# Nanobody mutations against a DUF1488 family protein

The target is a DUF1488 family protein from Sulfuricurvum sp.

Target sequence: MQNRHRLGRKMNIQFNLQGSTPWAVDKGISFIAKVDGNNVTCTVTKEYLTDCDPVNKERSDIDKFNANKYRIQSIAEDKIRNKIFPVIINKSDLK

Starting nanobody, numbered sequentially along the chain: QVQLQESGGGLVQPGGSLRLSCAASGLTFDIESMSWYRQAPGKERELVATTYVKFNVTQYADSVKGRFTISRDNAKNTVSLQMNSLKPEDTAVYYCNLNTVTSRGPSEYWGQGTQVTVSS

All structures and binding effects here are computed predictions, untested by experiment.

## Glu32Met and Val101His

Problem: With the starting nanobody as the baseline, what do Glu32Met in CDR1 and Val101His in CDR3 do?

Solution: They are expected to reduce affinity sharply. In the baseline, Glu32 packs against target Thr41 and hydrogen-bonds to its side chain and backbone, while Val101 rests on target Asn39. The candidate has no reliable binding pose. Methionine cannot replace the carboxylate's hydrogen bonds, and histidine is bulkier than valine, so either could be responsible.

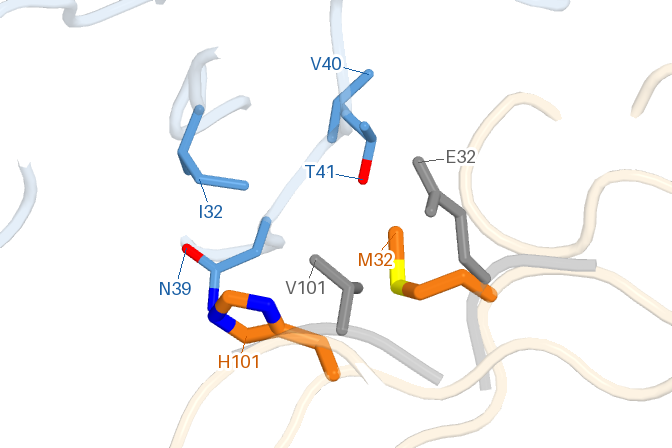
Glu32Met and Val101His overlaid on the baseline pose near target Asn39 and Thr41, with old side chains gray, new ones orange and target residues blue. Here and below, any dashes link polar atoms that lie close in one sampled model; some don't hold up in repeat predictions, and the text doesn't count them.

## Thr102Val and Ser103His

Problem: How does CDR3 respond to Thr102Val with Ser103His?

Solution: A large loss of affinity is expected. Thr102 only grazes target Ile32 and Asn39, while the backbone of Ser103 hydrogen-bonds to target Ser20. Removing one hydroxyl and swapping the other for a ring may reshape the loop, though the model cannot place this candidate dependably.

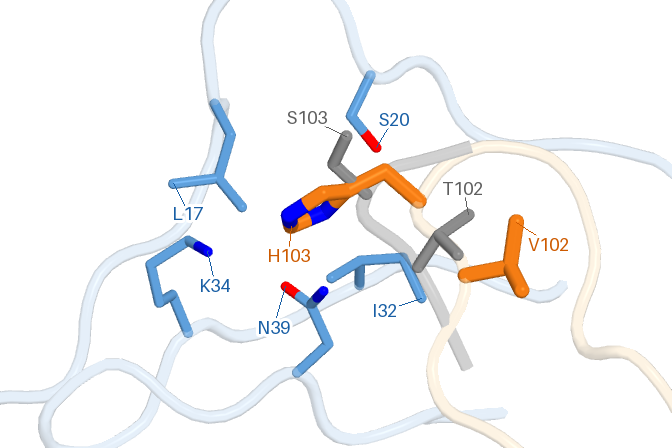
Thr102Val and Ser103His overlaid on the baseline pose near target Ser20, Ile32 and Asn39.

## Tyr52Phe and Gly105Pro

Problem: What follows from Tyr52Phe in CDR2 and Gly105Pro in CDR3?

Solution: Expected affinity falls steeply, and the pose becomes uncertain. Tyr52 lies against target Phe85 and Pro86, and Gly105 brushes target Trp23. Phenylalanine keeps the ring but lacks the hydroxyl, while proline restricts a flexible backbone. Their effects cannot be separated.

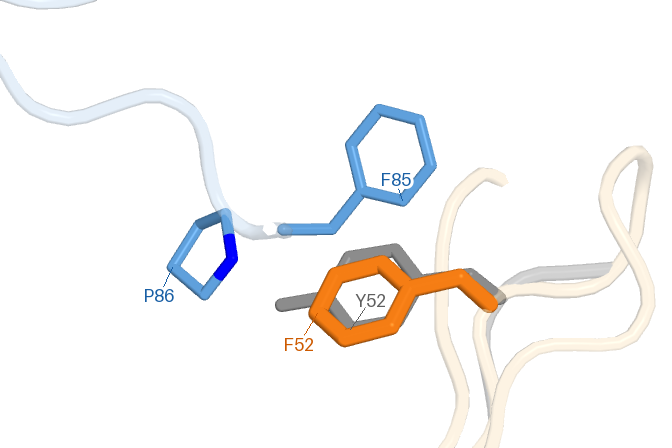
Tyr52Phe beside target Phe85 and Pro86.

## Val101Lys and Arg104Lys

Problem: What happens when Val101Lys and Arg104Lys put two lysines in CDR3?

Solution: The pair is expected to reduce affinity greatly. Val101 sits against target Asn39, whereas Arg104 only skims target Gly19. No convincing pose remains. Replacing compact valine with a long, charged chain is the likelier cause, since position 104 keeps its charge.

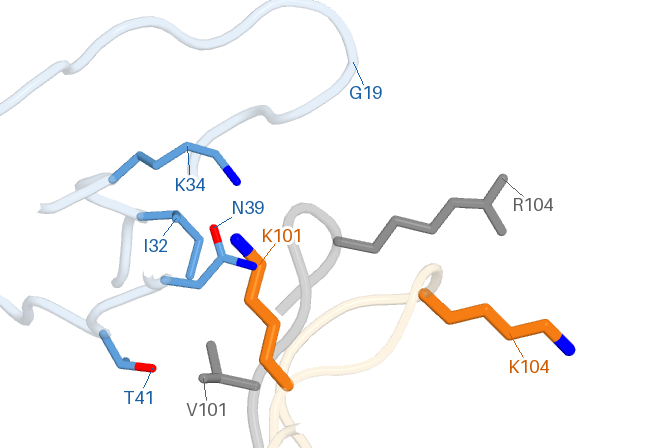
Val101Lys and Arg104Lys overlaid on the baseline pose near target Gly19 and Asn39.

## Phe55Asp

Problem: What does Phe55Asp do in CDR2?

Solution: It is expected to reduce affinity. Phe55 covers a hydrophobic patch formed by target Val35, Val40 and Phe85. Aspartate is short and costly to strip of water, which probably explains why the candidate lacks a trustworthy pose.

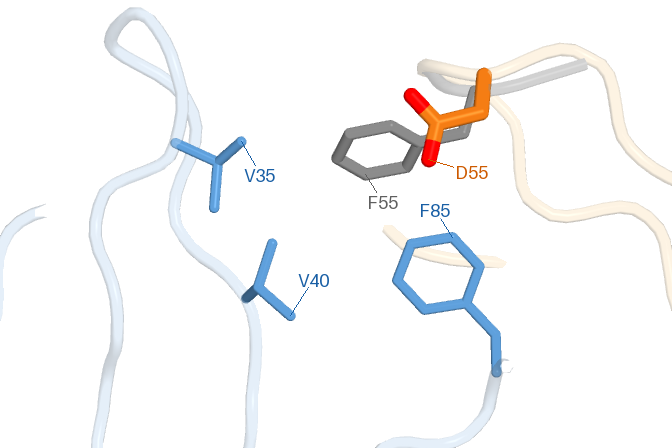
Phe55Asp overlaid on the baseline pose near target Val35, Val40 and Phe85.

## Tyr52Lys and Ser103Asn

Problem: How does Tyr52Lys fare alongside Ser103Asn?

Solution: Much lower affinity is expected, with no clear docking arrangement. Lysine lacks the flat ring that Tyr52 lays on target Phe85 and Pro86. Asparagine could in principle keep the backbone hydrogen bond to target Ser20, but its own effect is unknown.

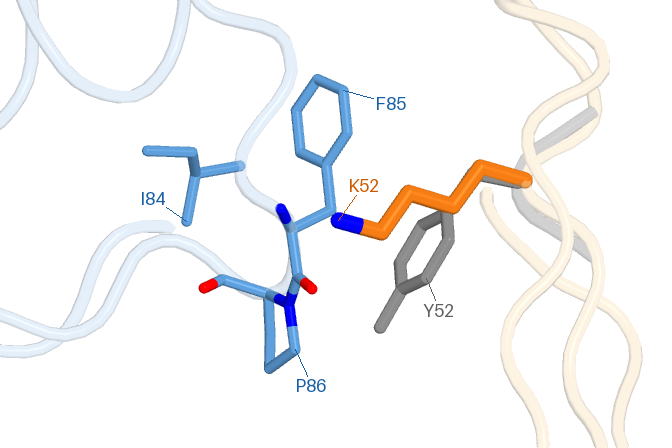
Tyr52Lys overlaid on the baseline pose near target Ile84, Phe85 and Pro86.

## Tyr52Asp

Problem: What is the effect of Tyr52Asp alone?

Solution: This mutation is expected to reduce affinity severely. A small carboxylate replaces the ring facing target Phe85 and Pro86, and the model no longer settles on a pose. Position 52 thus matters on its own, plausibly because those nonpolar residues need a broad packing partner.

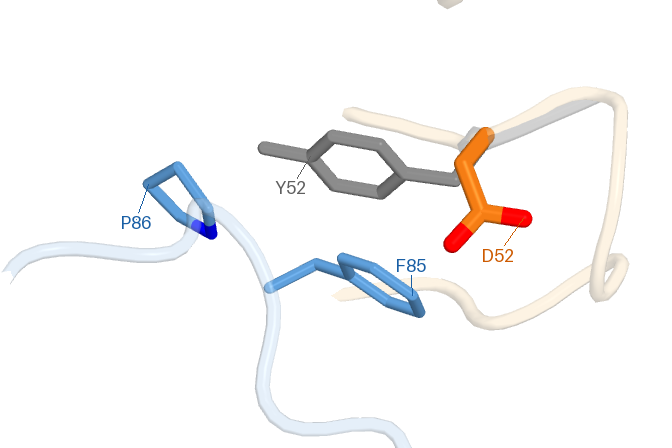
Tyr52Asp overlaid on the baseline pose near target Phe85 and Pro86.

## Phe55Tyr and Val57Leu

Problem: How do Phe55Tyr and Val57Leu affect the design?

Solution: Together they bring a large expected drop in affinity. Phe55 contacts target Val35, Val40 and Phe85, and Val57 contacts target Lys83 and Phe85. Both replacements are slightly larger and may crowd the shared Phe85, although the pose is too uncertain to confirm this.

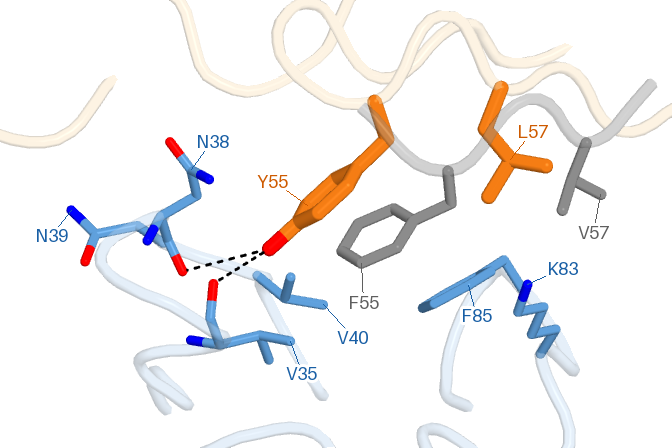
Phe55Tyr and Val57Leu near target Val35, Val40, Lys83 and Phe85.

## Pro106Glu

Problem: What does Pro106Glu do in CDR3?

Solution: Affinity is expected to decline, and the binding geometry becomes doubtful. Pro106 rests against target Trp23. Proline both stiffens a loop and offers a nonpolar face to aromatic rings, and flexible, charged glutamate probably serves neither role.

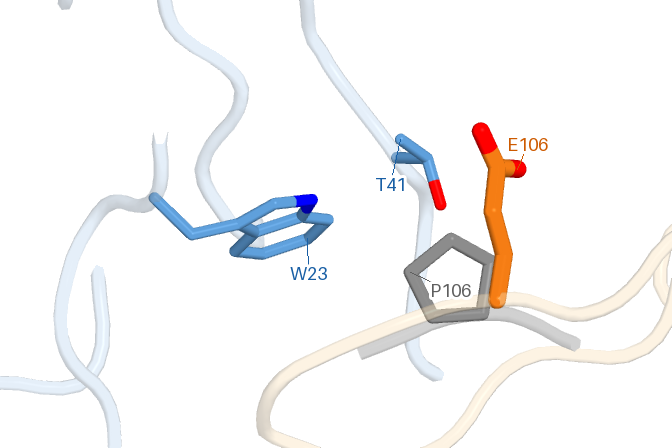
Pro106Glu beside target Trp23 and Thr41.

## Lys54Arg and Gly105Val

Problem: What results from Lys54Arg in CDR2 with Gly105Val in CDR3?

Solution: The candidate is expected to lose much of its affinity and has no dependable pose. Lys54 leans on target Asn38, and Gly105 lightly touches target Trp23. Arginine's broader tip or valine's branching might fit poorly, but neither is tested alone.

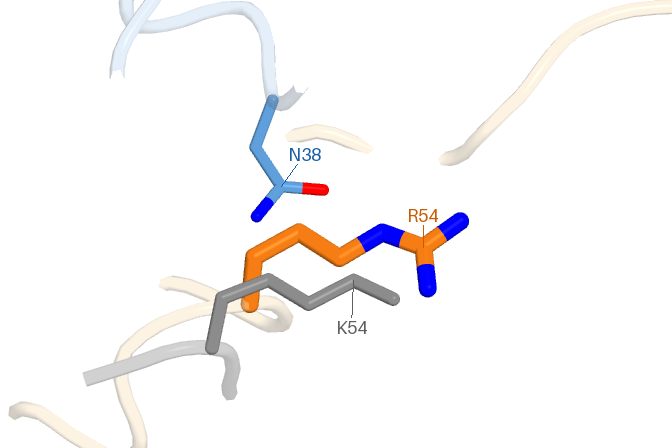
Lys54Arg beside target Asn38.

## Tyr52Ser and Gly105Phe

Problem: How does the nanobody respond to Tyr52Ser and Gly105Phe?

Solution: A major reduction in affinity is expected. Serine is probably too short to replace tyrosine against target Phe85 and Pro86, while phenylalanine adds bulk where glycine just reaches target Trp23. With the pose unresolved, the blame cannot be divided.

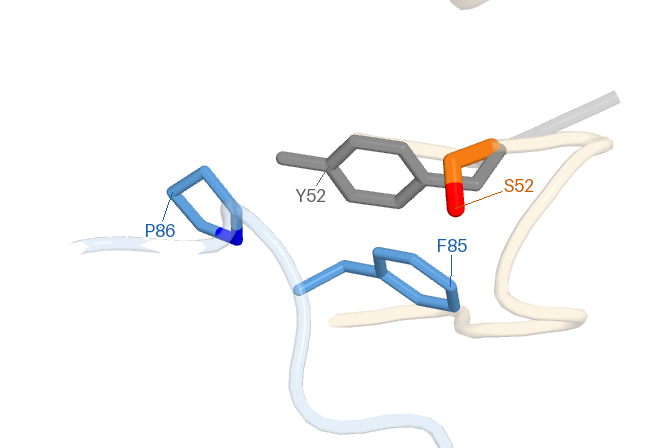
Tyr52Ser overlaid on the baseline pose near target Phe85 and Pro86.

## Gly105Glu

Problem: What does Gly105Glu do by itself?

Solution: It is expected to leave affinity about unchanged, so the baseline stays. Glycine's faint contact with target Trp23 disappears, and glutamate finds no lasting partner. That contact seems dispensable, and glycine is evidently not required here.

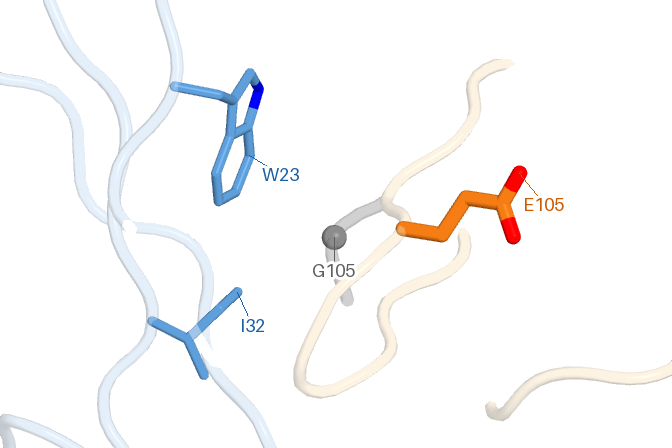
Gly105Glu near target Trp23 and Ile32.

## Phe29Ser and Lys54Gly

Problem: What comes of Phe29Ser in CDR1 with Lys54Gly in CDR2?

Solution: They are expected to enhance affinity greatly, and both enter the baseline. Neither residue at position 29 makes steady contact with the target, and Gly54 only brushes target Asn38, where lysine had packed.

In this new baseline, Phe55 also reaches target Asn38 and makes a backbone hydrogen bond to target Lys83, while Tyr52 keeps target Phe85 but loses Pro86. Glycine may let CDR2 settle differently, but Ser29 could also act indirectly, so neither earns sole credit.

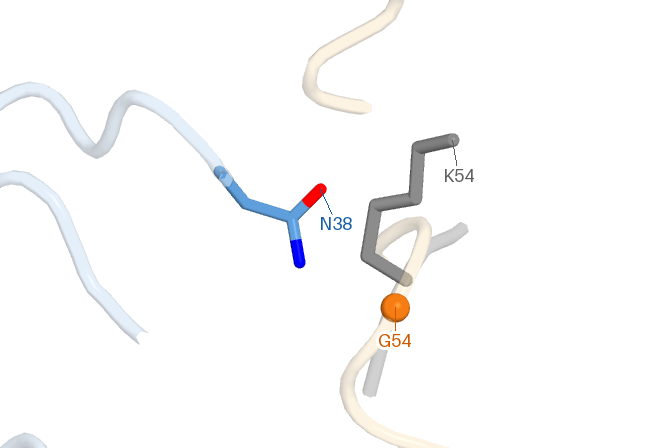
Lys54Gly beside target Asn38.

## Glu32Lys and Tyr52His

Problem: How do Glu32Lys and Tyr52His change the new baseline?

Solution: Expected affinity drops drastically, leaving no credible pose. Lysine reverses the charge and cannot accept hydrogen bonds from target Thr41 as glutamate can. Histidine offers target Phe85 a smaller, more polar ring. Either change could undermine the interface.

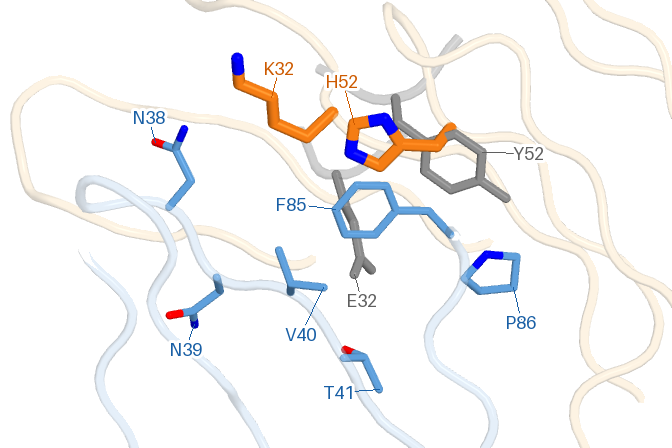
Glu32Lys and Tyr52His near target Thr41, Phe85 and Pro86.

## Phe55Tyr

Problem: What is the effect of Phe55Tyr alone?

Solution: It is expected to reduce affinity. Tyrosine preserves the packing on target Val35, Val40 and Phe85 and the backbone hydrogen bond to target Lys83, but loses target Asn38. Its hydroxyl gains no hydrogen bond to the target, suggesting that this patch prefers a wholly nonpolar ring.

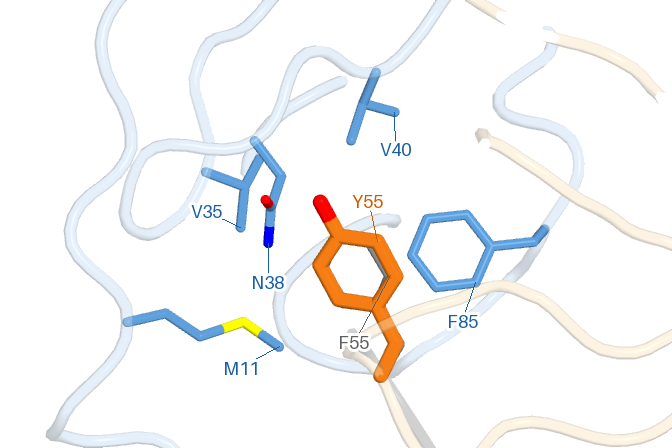
Phe55Tyr among target Met11, Val35, Asn38, Val40 and Phe85.

## Asn99Ile

Problem: What does Asn99Ile do at the start of CDR3?

Solution: The mutation is expected to enhance affinity and joins the baseline. Neither asparagine nor isoleucine has a persistent target contact, so direct interactions do not explain the gain. Isoleucine, which favors extended backbones, might support the base of the loop.

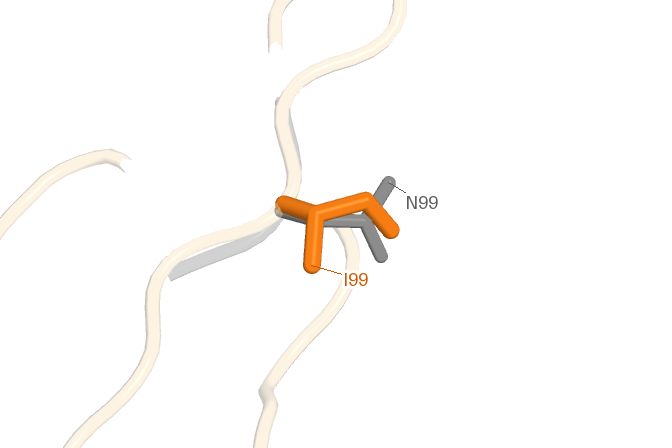
Asn99Ile, with no target residue close enough to be drawn.

## Glu32Asp and Val101Ser

Problem: How does Glu32Asp with Val101Ser compare with the updated baseline?

Solution: Far lower affinity is expected, and the model cannot position the candidate reliably. Aspartate keeps the charge but may fall short of target Thr41. Serine offers less packing surface to target Asn39 than valine does. Either loss could matter.

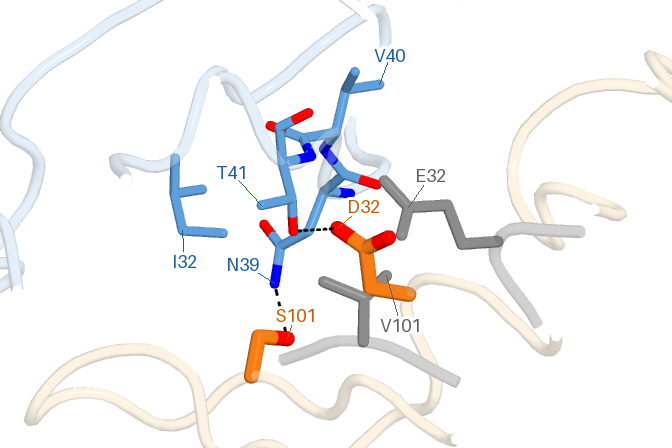
Glu32Asp and Val101Ser near target Asn39 and Thr41.

## Val57Phe and Thr102Asn

Problem: What follows from Val57Phe with Thr102Asn?

Solution: These mutations are expected to reduce affinity substantially, with no well-defined pose. Phenylalanine may be too large where Val57 meets target Lys83 and Phe85. Thr102 only grazes target Ile32 and Asn39, but losing its branched side chain could alter CDR3.

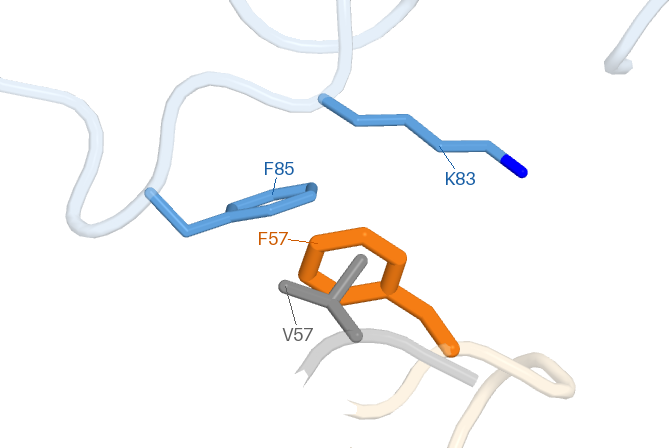
Val57Phe beside target Lys83 and Phe85.

## What this target wants

The best design carries Phe29Ser, Lys54Gly and Asn99Ile. It has a confidently modeled interface and is expected to bind far more strongly than the starting nanobody.

Final sequence: QVQLQESGGGLVQPGGSLRLSCAASGLTSDIESMSWYRQAPGKERELVATTYVGFNVTQYADSVKGRFTISRDNAKNTVSLQMNSLKPEDTAVYYCNLITVTSRGPSEYWGQGTQVTVSS

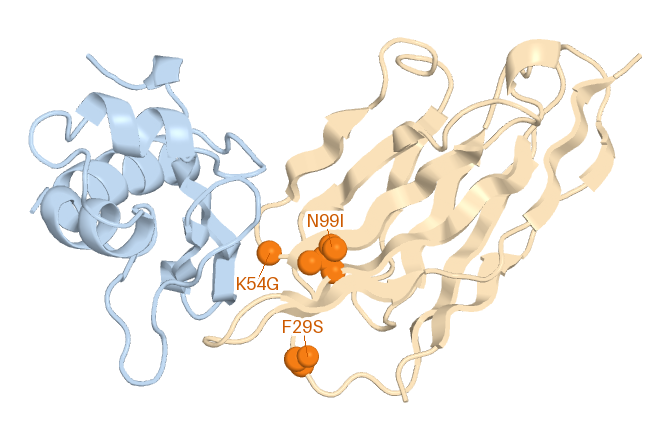
The final complex, with the target pale blue, the binder pale orange and side chains that differ from the start as orange spheres.

The predictions favor a CDR2 that surrounds target Phe85 with aromatic Tyr52, nonpolar Phe55 and compact Val57, while Gln59 hydrogen-bonds to that residue's backbone. Phe55 also covers target Met11, Val35 and Val40, and its backbone bonds to target Lys83.

In CDR1, they favor Glu32, whose long acidic side chain reaches target Thr41. In CDR3, they favor Val101 against target Asn39, the Ser103 backbone bond to target Ser20, and rigid Pro106 against target Trp23 and Thr41. The gains come from positions with little or no final target contact: Ser29 and Gly54 together, and Ile99 separately.

The clearest things to avoid are acidic residues at binder positions 52, 55 and 106, and an added hydroxyl at 55. Larger residues at 57 and replacements at 32 or 101 to 103 also look unfavorable, though that evidence comes only from paired mutations.